# Mutating a nanobody against FK506-binding protein 2

The target was FK506-binding protein 2 from Kluyveromyces lactis.

Target sequence: EKLTELVVGVTKEPVDCKIKASKGDVVSVHYTGKLRDSGEIFDSSYNRGVPIQFKLGYSQVISGWDQGILGMCIGEGRTLHIPSELGYGSRGAGSVIPPDADLIFETELVDIQREAVDDEL

Starting nanobody, numbered sequentially rather than by an antibody scheme: QVQLQESGGGLVQPGSSLRLSCAASGFTFDLYAMHWVRQAPGKGPEWVSSINNNGDSTNYATSVKGRFSISRDNPSKTLYLQMNSLRPEDSAVYYCAAIFPIYKNSNWRNADYRGQGTQVTVSS

Computed backbone of the complex, before any changes:
Amino acid sequence: EKLTELVVGVTKEPVDCKIKASKGDVVSVHYTGKLRDSGEIFDSSYNRGVPIQFKLGYSQVISGWDQGILGMCIGEGRTLHIPSELGYGSRGAGSVIPPDADLIFETELVDIQREAVDDEL
Amino acid sequence: QVQLQESGGGLVQPGSSLRLSCAASGFTFDLYAMHWVRQAPGKGPEWVSSINNNGDSTNYATSVKGRFSISRDNPSKTLYLQMNSLRPEDSAVYYCAAIFPIYKNSNWRNADYRGQGTQVTVSS
């Protein structure tokens, strides 16, 4: 039952998809993270009231996020099933994420910040 | 409600010691890397020290290495900074910051939360 590859499911369809998250974008993501095996929730940005931000595709976050968020539209929700190799690996994290844990992240893309192209050129 | 509350600052003479505390609530403390950051009047923020979520890896800015010691107590959800041999240039507001470990690099500028700070003033 070990997860061997990233599995991505769309859980919320966007109303409008004019911009898709691309490498180099600064994305804002709300999430709820849980252990795949037990379903136990270990953290949620909703409890903090703010999404997290990072530059997509630059290894600022775990690999499962860089791969799984690529191509998301603003307002889109995805469930990311992340094998431990694309998550926290054999070390795990703190007392709540054991070694070799496969993860499920329920994500929602809230915003994309992209370098502006000067329309007045 | 998520909170980080720093305490333990004060006015001391050069060469003194202080121990700062940062009490955390409302989130899973032992999942987060923690940092101390300071900001002197008229200057930008300066990173001081970091500790990983399990407490087994610590790092220090060159300006404080050998004088400051970061630690954490995960059962009590508390972060500490022991500051020894204080100098006037250590005067600043000290903040703790929490960084979710989903970030591969523990860059304090990516902090999910910061406290309100505690003032440390070292003057002769």

All structures and binding effects here were predicted by computer, and none was measured in an experiment.

## F100V

In the nanobody's CDR3, F100 rested against target Y31 and D43. Replacing it with valine improved predicted binding. V100 lay against target R48 and I52 instead, while its neighbor P101 met target D43 and gained a backbone hydrogen bond to target Y88. The smaller side chain may have let the loop settle more comfortably. This variant became the running best.

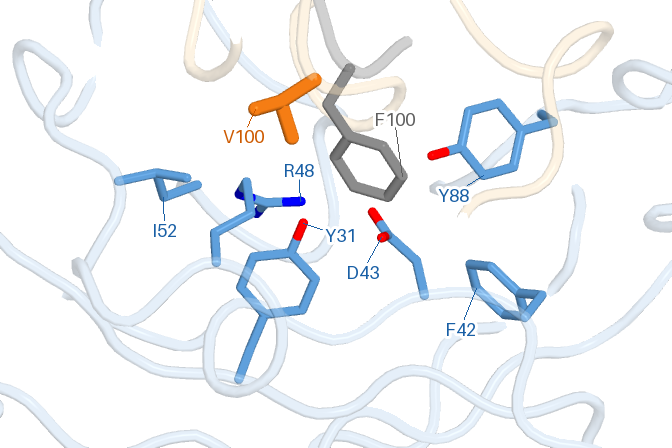
F100V is shown with target Y31, D43, R48 and I52, with the old side chain in gray, the new one in orange and target residues in blue. The close-ups each come from a single predicted structure, whose polar contacts are dashed; the text counts only contacts that most of the models share.

## T28Q, D30Q, Y32H and K104H

In CDR1, T28 touched target V96, D30 hydrogen-bonded to target S95, and Y32 to target D43 and R48. In CDR3, K104 lay along target V61 and I62. With all four mutated, predicted affinity fell sharply. No reliable binding pose emerged, and the loss could not be assigned to any one mutation.

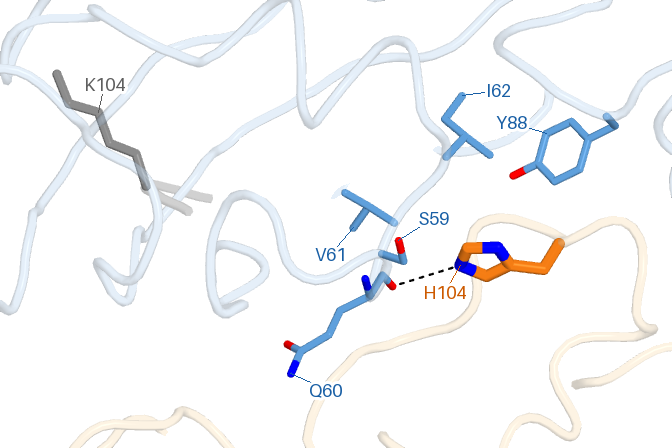
K104H is shown near target S59, Q60, V61 and I62, with the old binder laid onto the new pose.

## D30E, V100F, I102L and K104G

This variant lengthened D30 beside target S95, restored phenylalanine at position 100 and removed the K104 side chain. It also changed I102, which sat in a hydrophobic pocket formed by target V61, I62, W65 and F105. The combination was far inferior to the running best by the score. Its placement on the target was too uncertain for contacts to explain why.

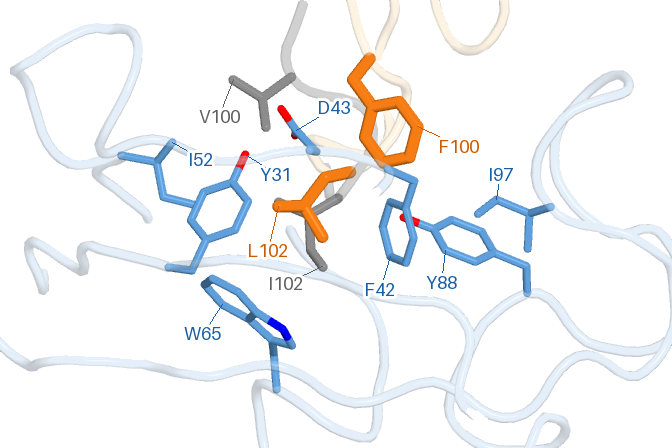
I102L and V100F are shown with target Y31, F42, D43, I52, W65, Y88 and I97.

## K104G

Besides touching target V61 and I62, nanobody K104 shared a backbone hydrogen bond with target Q60. Glycine here, as the only mutation, was computed to be strongly unfavorable, and no dependable pose was found. Glycine offers no side chain for packing and makes a backbone more flexible, either of which could have unsettled CDR3.

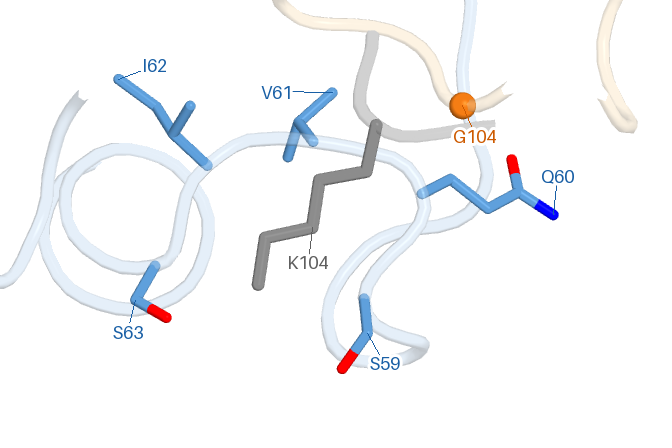
K104G is shown beside target residues S59 through S63.

## K104Y

The same lysine, lying across target V61 and I62, was next exchanged for tyrosine. Predicted binding was reduced. Y104 kept the backbone bond to target Q60 and the contact with V61 but no longer reached I62, and nanobody I102 lost touch with target V61. A rigid ring probably followed this surface less well than lysine's flexible hydrocarbon stem.

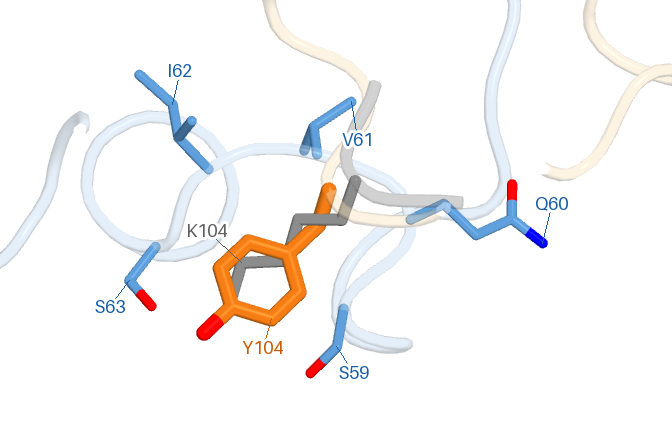
K104Y is shown with target S59, Q60, V61, I62 and S63.

## P101W

Nanobody P101, which touched target D43 and hydrogen-bonded through its backbone to target Y88, was mutated to tryptophan. Predicted affinity fell far below that of the running best, and the nanobody could not be placed with confidence. There may have been too little room for a large ring directly beside the pocket-filling residue 102.

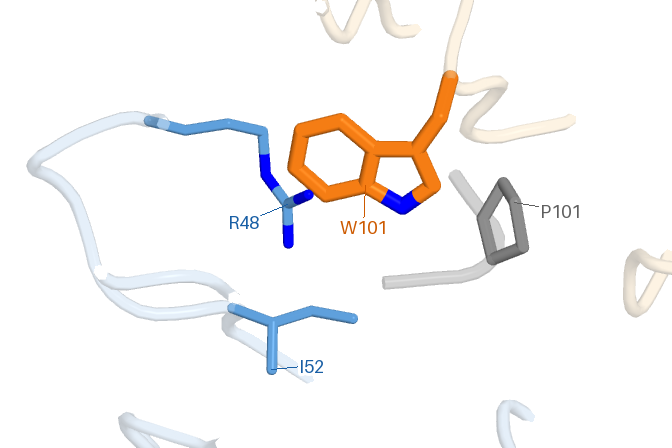
P101W is shown with target R48 and I52, with the old binder superimposed on the new pose.

## N105S

N105 in CDR3 only grazed target S59 and Q60. Shortening it to serine gave a variant that was inferior by the score. S105 had no stable target contact, and neighboring K104 came away from target V61 and I62, although the nanobody's N terminus gained contacts with target N47. The asparagine may have helped hold the loop in shape despite making little contact itself.

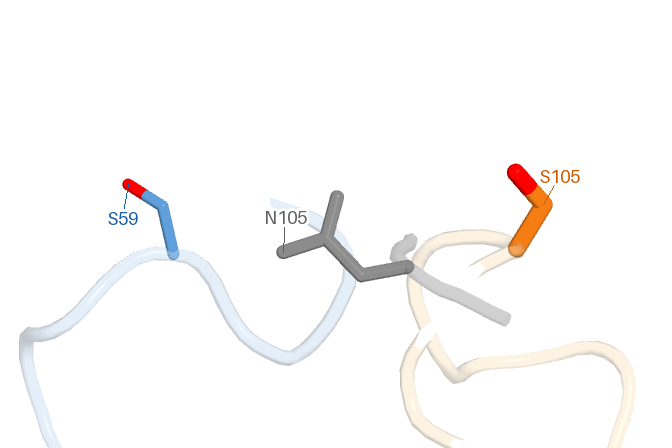
N105S is shown next to target S59.

## V100F, I102L, Y103R and D112Y

Four CDR3 residues changed together. V100 had touched target R48 and I52, I102 had filled the pocket, Y103 had contacted target V61 and the Q53 backbone, and D112 had formed a salt bridge with target R48. Predicted binding was greatly reduced, with no trustworthy pose. Removing the salt bridge was one plausible cause, but it was not tested separately. The running best still carried only F100V.

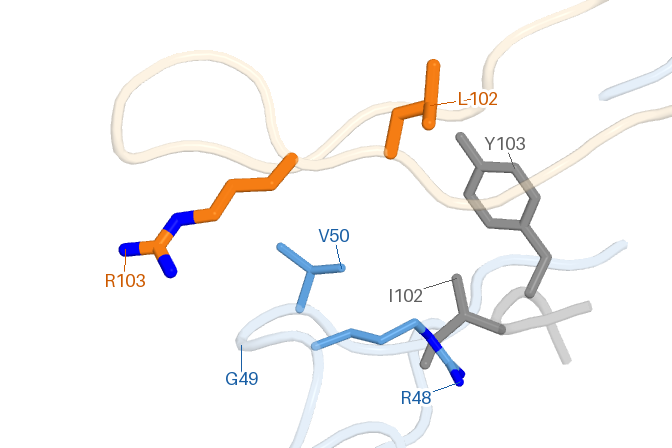
I102L and Y103R are shown with target R48, G49 and V50, with the old binder overlaid on the new pose.

## N54W, P101G, I102L and Y103R

N54 in CDR2 had no persistent target contact. In CDR3, P101 met target D43 and Y88, I102 occupied the pocket, and Y103 met target Q53 and V61. Mutating all four raised predicted affinity slightly, and they joined F100V in the running best.

W54 now lay against target R91 and A93. L102 kept the backbone bond to target I62, reached target Y31 and I52, and made a backbone hydrogen bond to target Y88, which G101 only brushed. R103 retained the bond to the target's Q53 backbone and leaned on target I52, a contact V100 lost. The added CDR2 surface or the refitted pocket may have helped, but no single mutation could be credited.

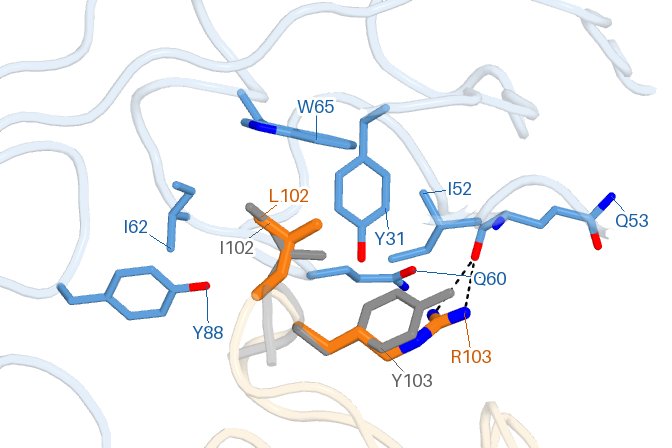
I102L and Y103R are shown among target Y31, I52, Q53, Q60, I62, W65 and Y88.

## W54Y

The newly introduced W54, resting on target R91 and A93, was changed to tyrosine. By the score, this variant was far inferior to the running best. Y54 kept both contacts and added hydrogen bonds to the target backbone at R91, G92 and A93, while nanobody Y32 lost its bond to target R48. These contacts did not readily explain so large a drop. Tryptophan's broader surface may have been worth more than hydrogen bonds that must compete with water.

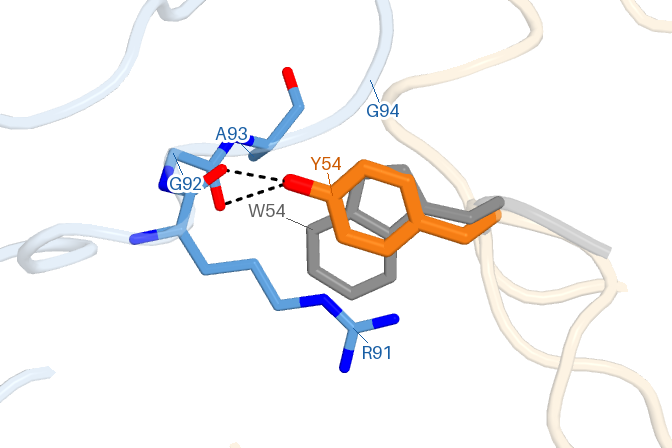
W54Y is shown against target R91, G92, A93 and G94.

## K104G alongside G101, L102 and R103

In the remodeled CDR3, K104 still contacted target Q60, V61 and I62. Substituting glycine reduced predicted binding. G104 barely reached target Q60, and nanobody R103 lost its bond to target Q53. Nanobody N105, N107 and N110 picked up contacts, but these apparently could not replace the anchoring that lysine provided.

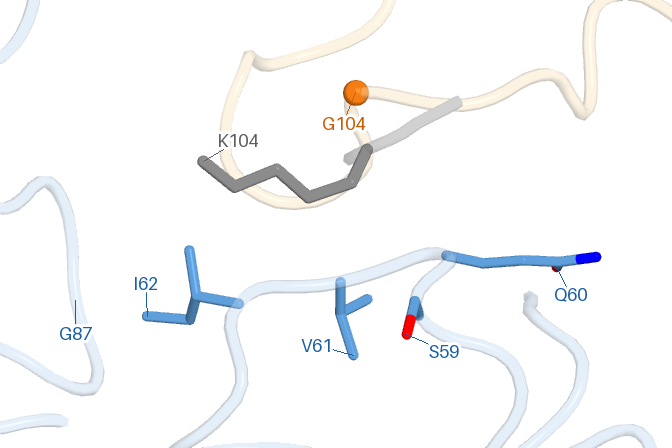
K104G is shown with target S59, Q60, V61, I62 and G87.

## D30E

Nanobody D30 touched target G94 and hydrogen-bonded to both the backbone and side chain of target S95. With glutamate in its place, predicted binding was essentially unchanged. E30 kept those bonds and rested on target S95 and V96, suggesting that the site could accommodate either length of acidic side chain. The running best retained D30.

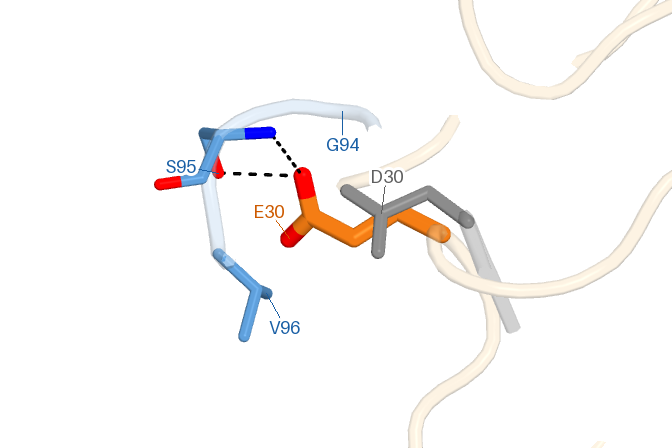
D30E is shown beside target G94, S95 and V96.

## T28L

T28 in CDR1 touched target V96 and hydrogen-bonded to the backbone of target F42. Leucine was computed to be slightly favorable and was carried into the running best. L28 gave up the hydrogen bond but lay against both target F42 and V96. Hydrophobic contact with these two nonpolar residues probably just outweighed the lost bond.

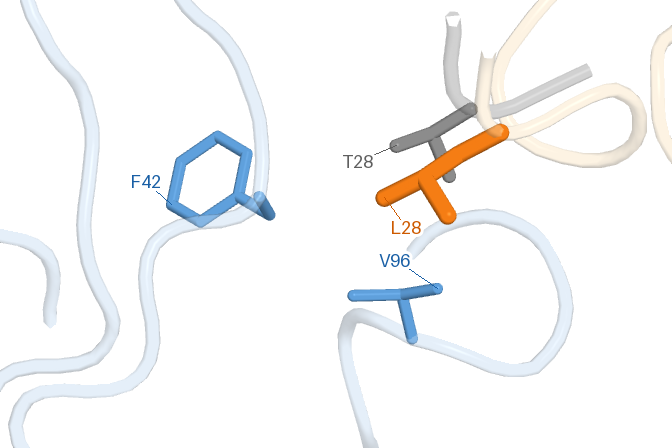
T28L is shown with target F42 and V96.

## Y32N, W54V, G101L and K104V

These mutations spanned all three CDRs. Y32 had bonded to target R48, W54 had covered target R91, A93 and G94, G101 had skimmed target Y88, and K104 had run along target Q60 to I62. Predicted affinity fell steeply, and no credible pose remained. Losing two aromatic rings or crowding position 101 could have contributed, though the effects could not be separated.

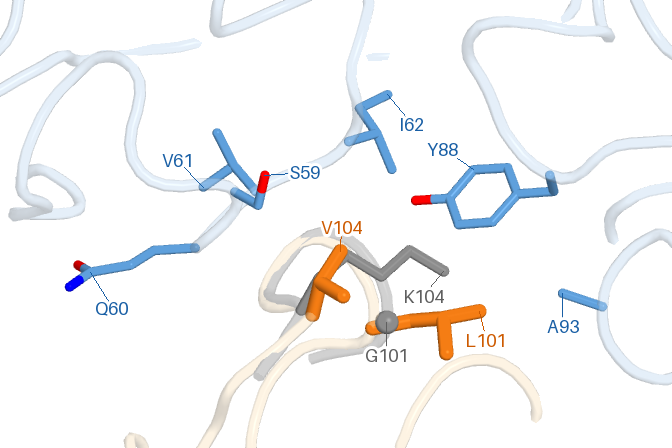
K104V and G101L are shown with target S59 through I62, Y88 and A93.

## D56W

D56 in CDR2 formed a salt bridge with target R91. Tryptophan at this position was computed to be highly unfavorable. W56 still touched that arginine but could not pair with its charge. In CDR3, L102 lost contact with target V61 and F105, and R103 lost its bond to target Q53. The missing charge, perhaps together with a shift in how the nanobody sat, was the likely cause.

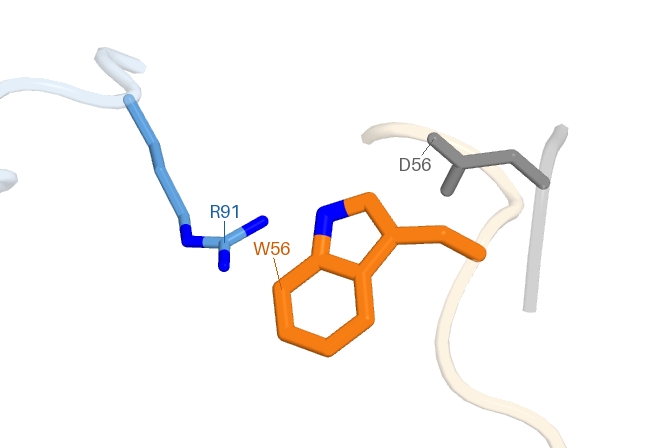
D56W is shown next to target R91.

## K104G with L28 present

Glycine was also tried in the running best carrying L28, where K104 had the same contacts with target Q60, V61 and I62. Predicted binding was sharply reduced. G104 made only glancing contact with target Q60, and nanobody L102 lost target V61, although nanobody S106 gained a bond to the target's Q60 backbone. Glycine had now been unfavorable in three backgrounds, suggesting that lysine helped seat the loop.

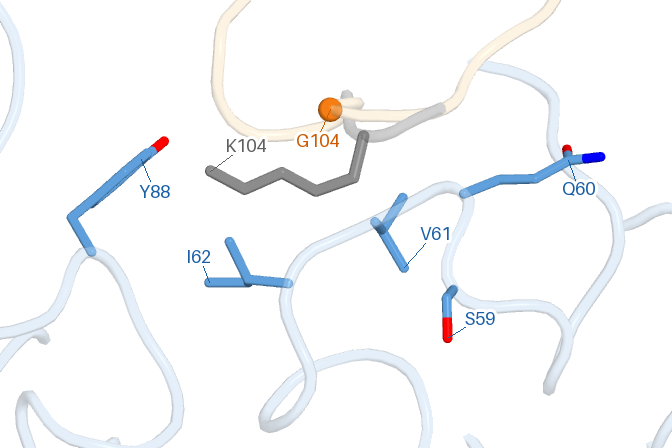
K104G is shown with target S59, Q60, V61, I62 and Y88.

## The final design

The overall best carried T28L, N54W, F100V, P101G, I102L and Y103R. It was far superior to the starting nanobody by the score, and its interface was predicted with moderate confidence.

Final sequence: QVQLQESGGGLVQPGSSLRLSCAASGFLFDLYAMHWVRQAPGKGPEWVSSINNWGDSTNYATSVKGRFSISRDNPSKTLYLQMNSLRPEDSAVYYCAAIVGLRKNSNWRNADYRGQGTQVTVSS

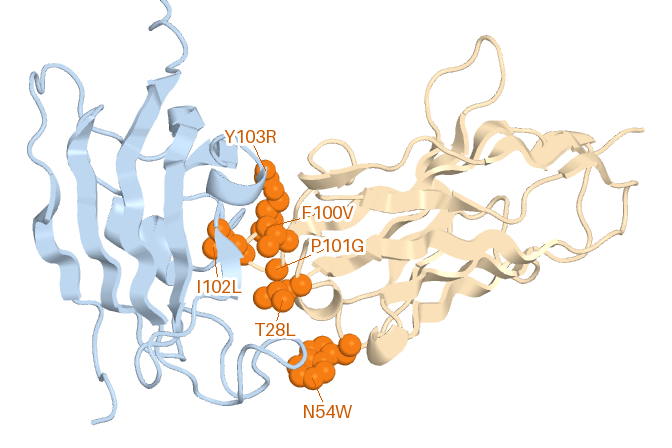
The whole final complex is shown with the target in pale blue, the nanobody in pale orange and the side chains that differ from the start as orange spheres.

## What the predictions favored

At the center of the interface, the predictions favored an aliphatic side chain at nanobody position 102, in the pocket around target I62, W65 and F105. Hydrogen bonds from nanobody residues 102 to 104 tied the loop to the target backbone. Lysine was the best residue tried at 104, probably because its stem covered target V61 and I62. Nearby, valine was preferred to phenylalanine at 100 and asparagine to serine at 105, while 101 accommodated proline or, alongside other mutations, glycine.

Around this center, the favored design placed acidic residues opposite the target's arginines, with D56 facing R91 and D112 facing R48, although D112 was never mutated alone. Tryptophan suited nanobody position 54, against target R91 and A93. Leucine at 28 had a slight edge over threonine beside target F42 and V96, and either acidic residue served at 30, opposite target S95.

The predictions argued against tryptophan at nanobody positions 56 and 101, tyrosine at 54, and glycine or tyrosine at 104. New contacts did not make up for these substitutions, even when they included extra hydrogen bonds.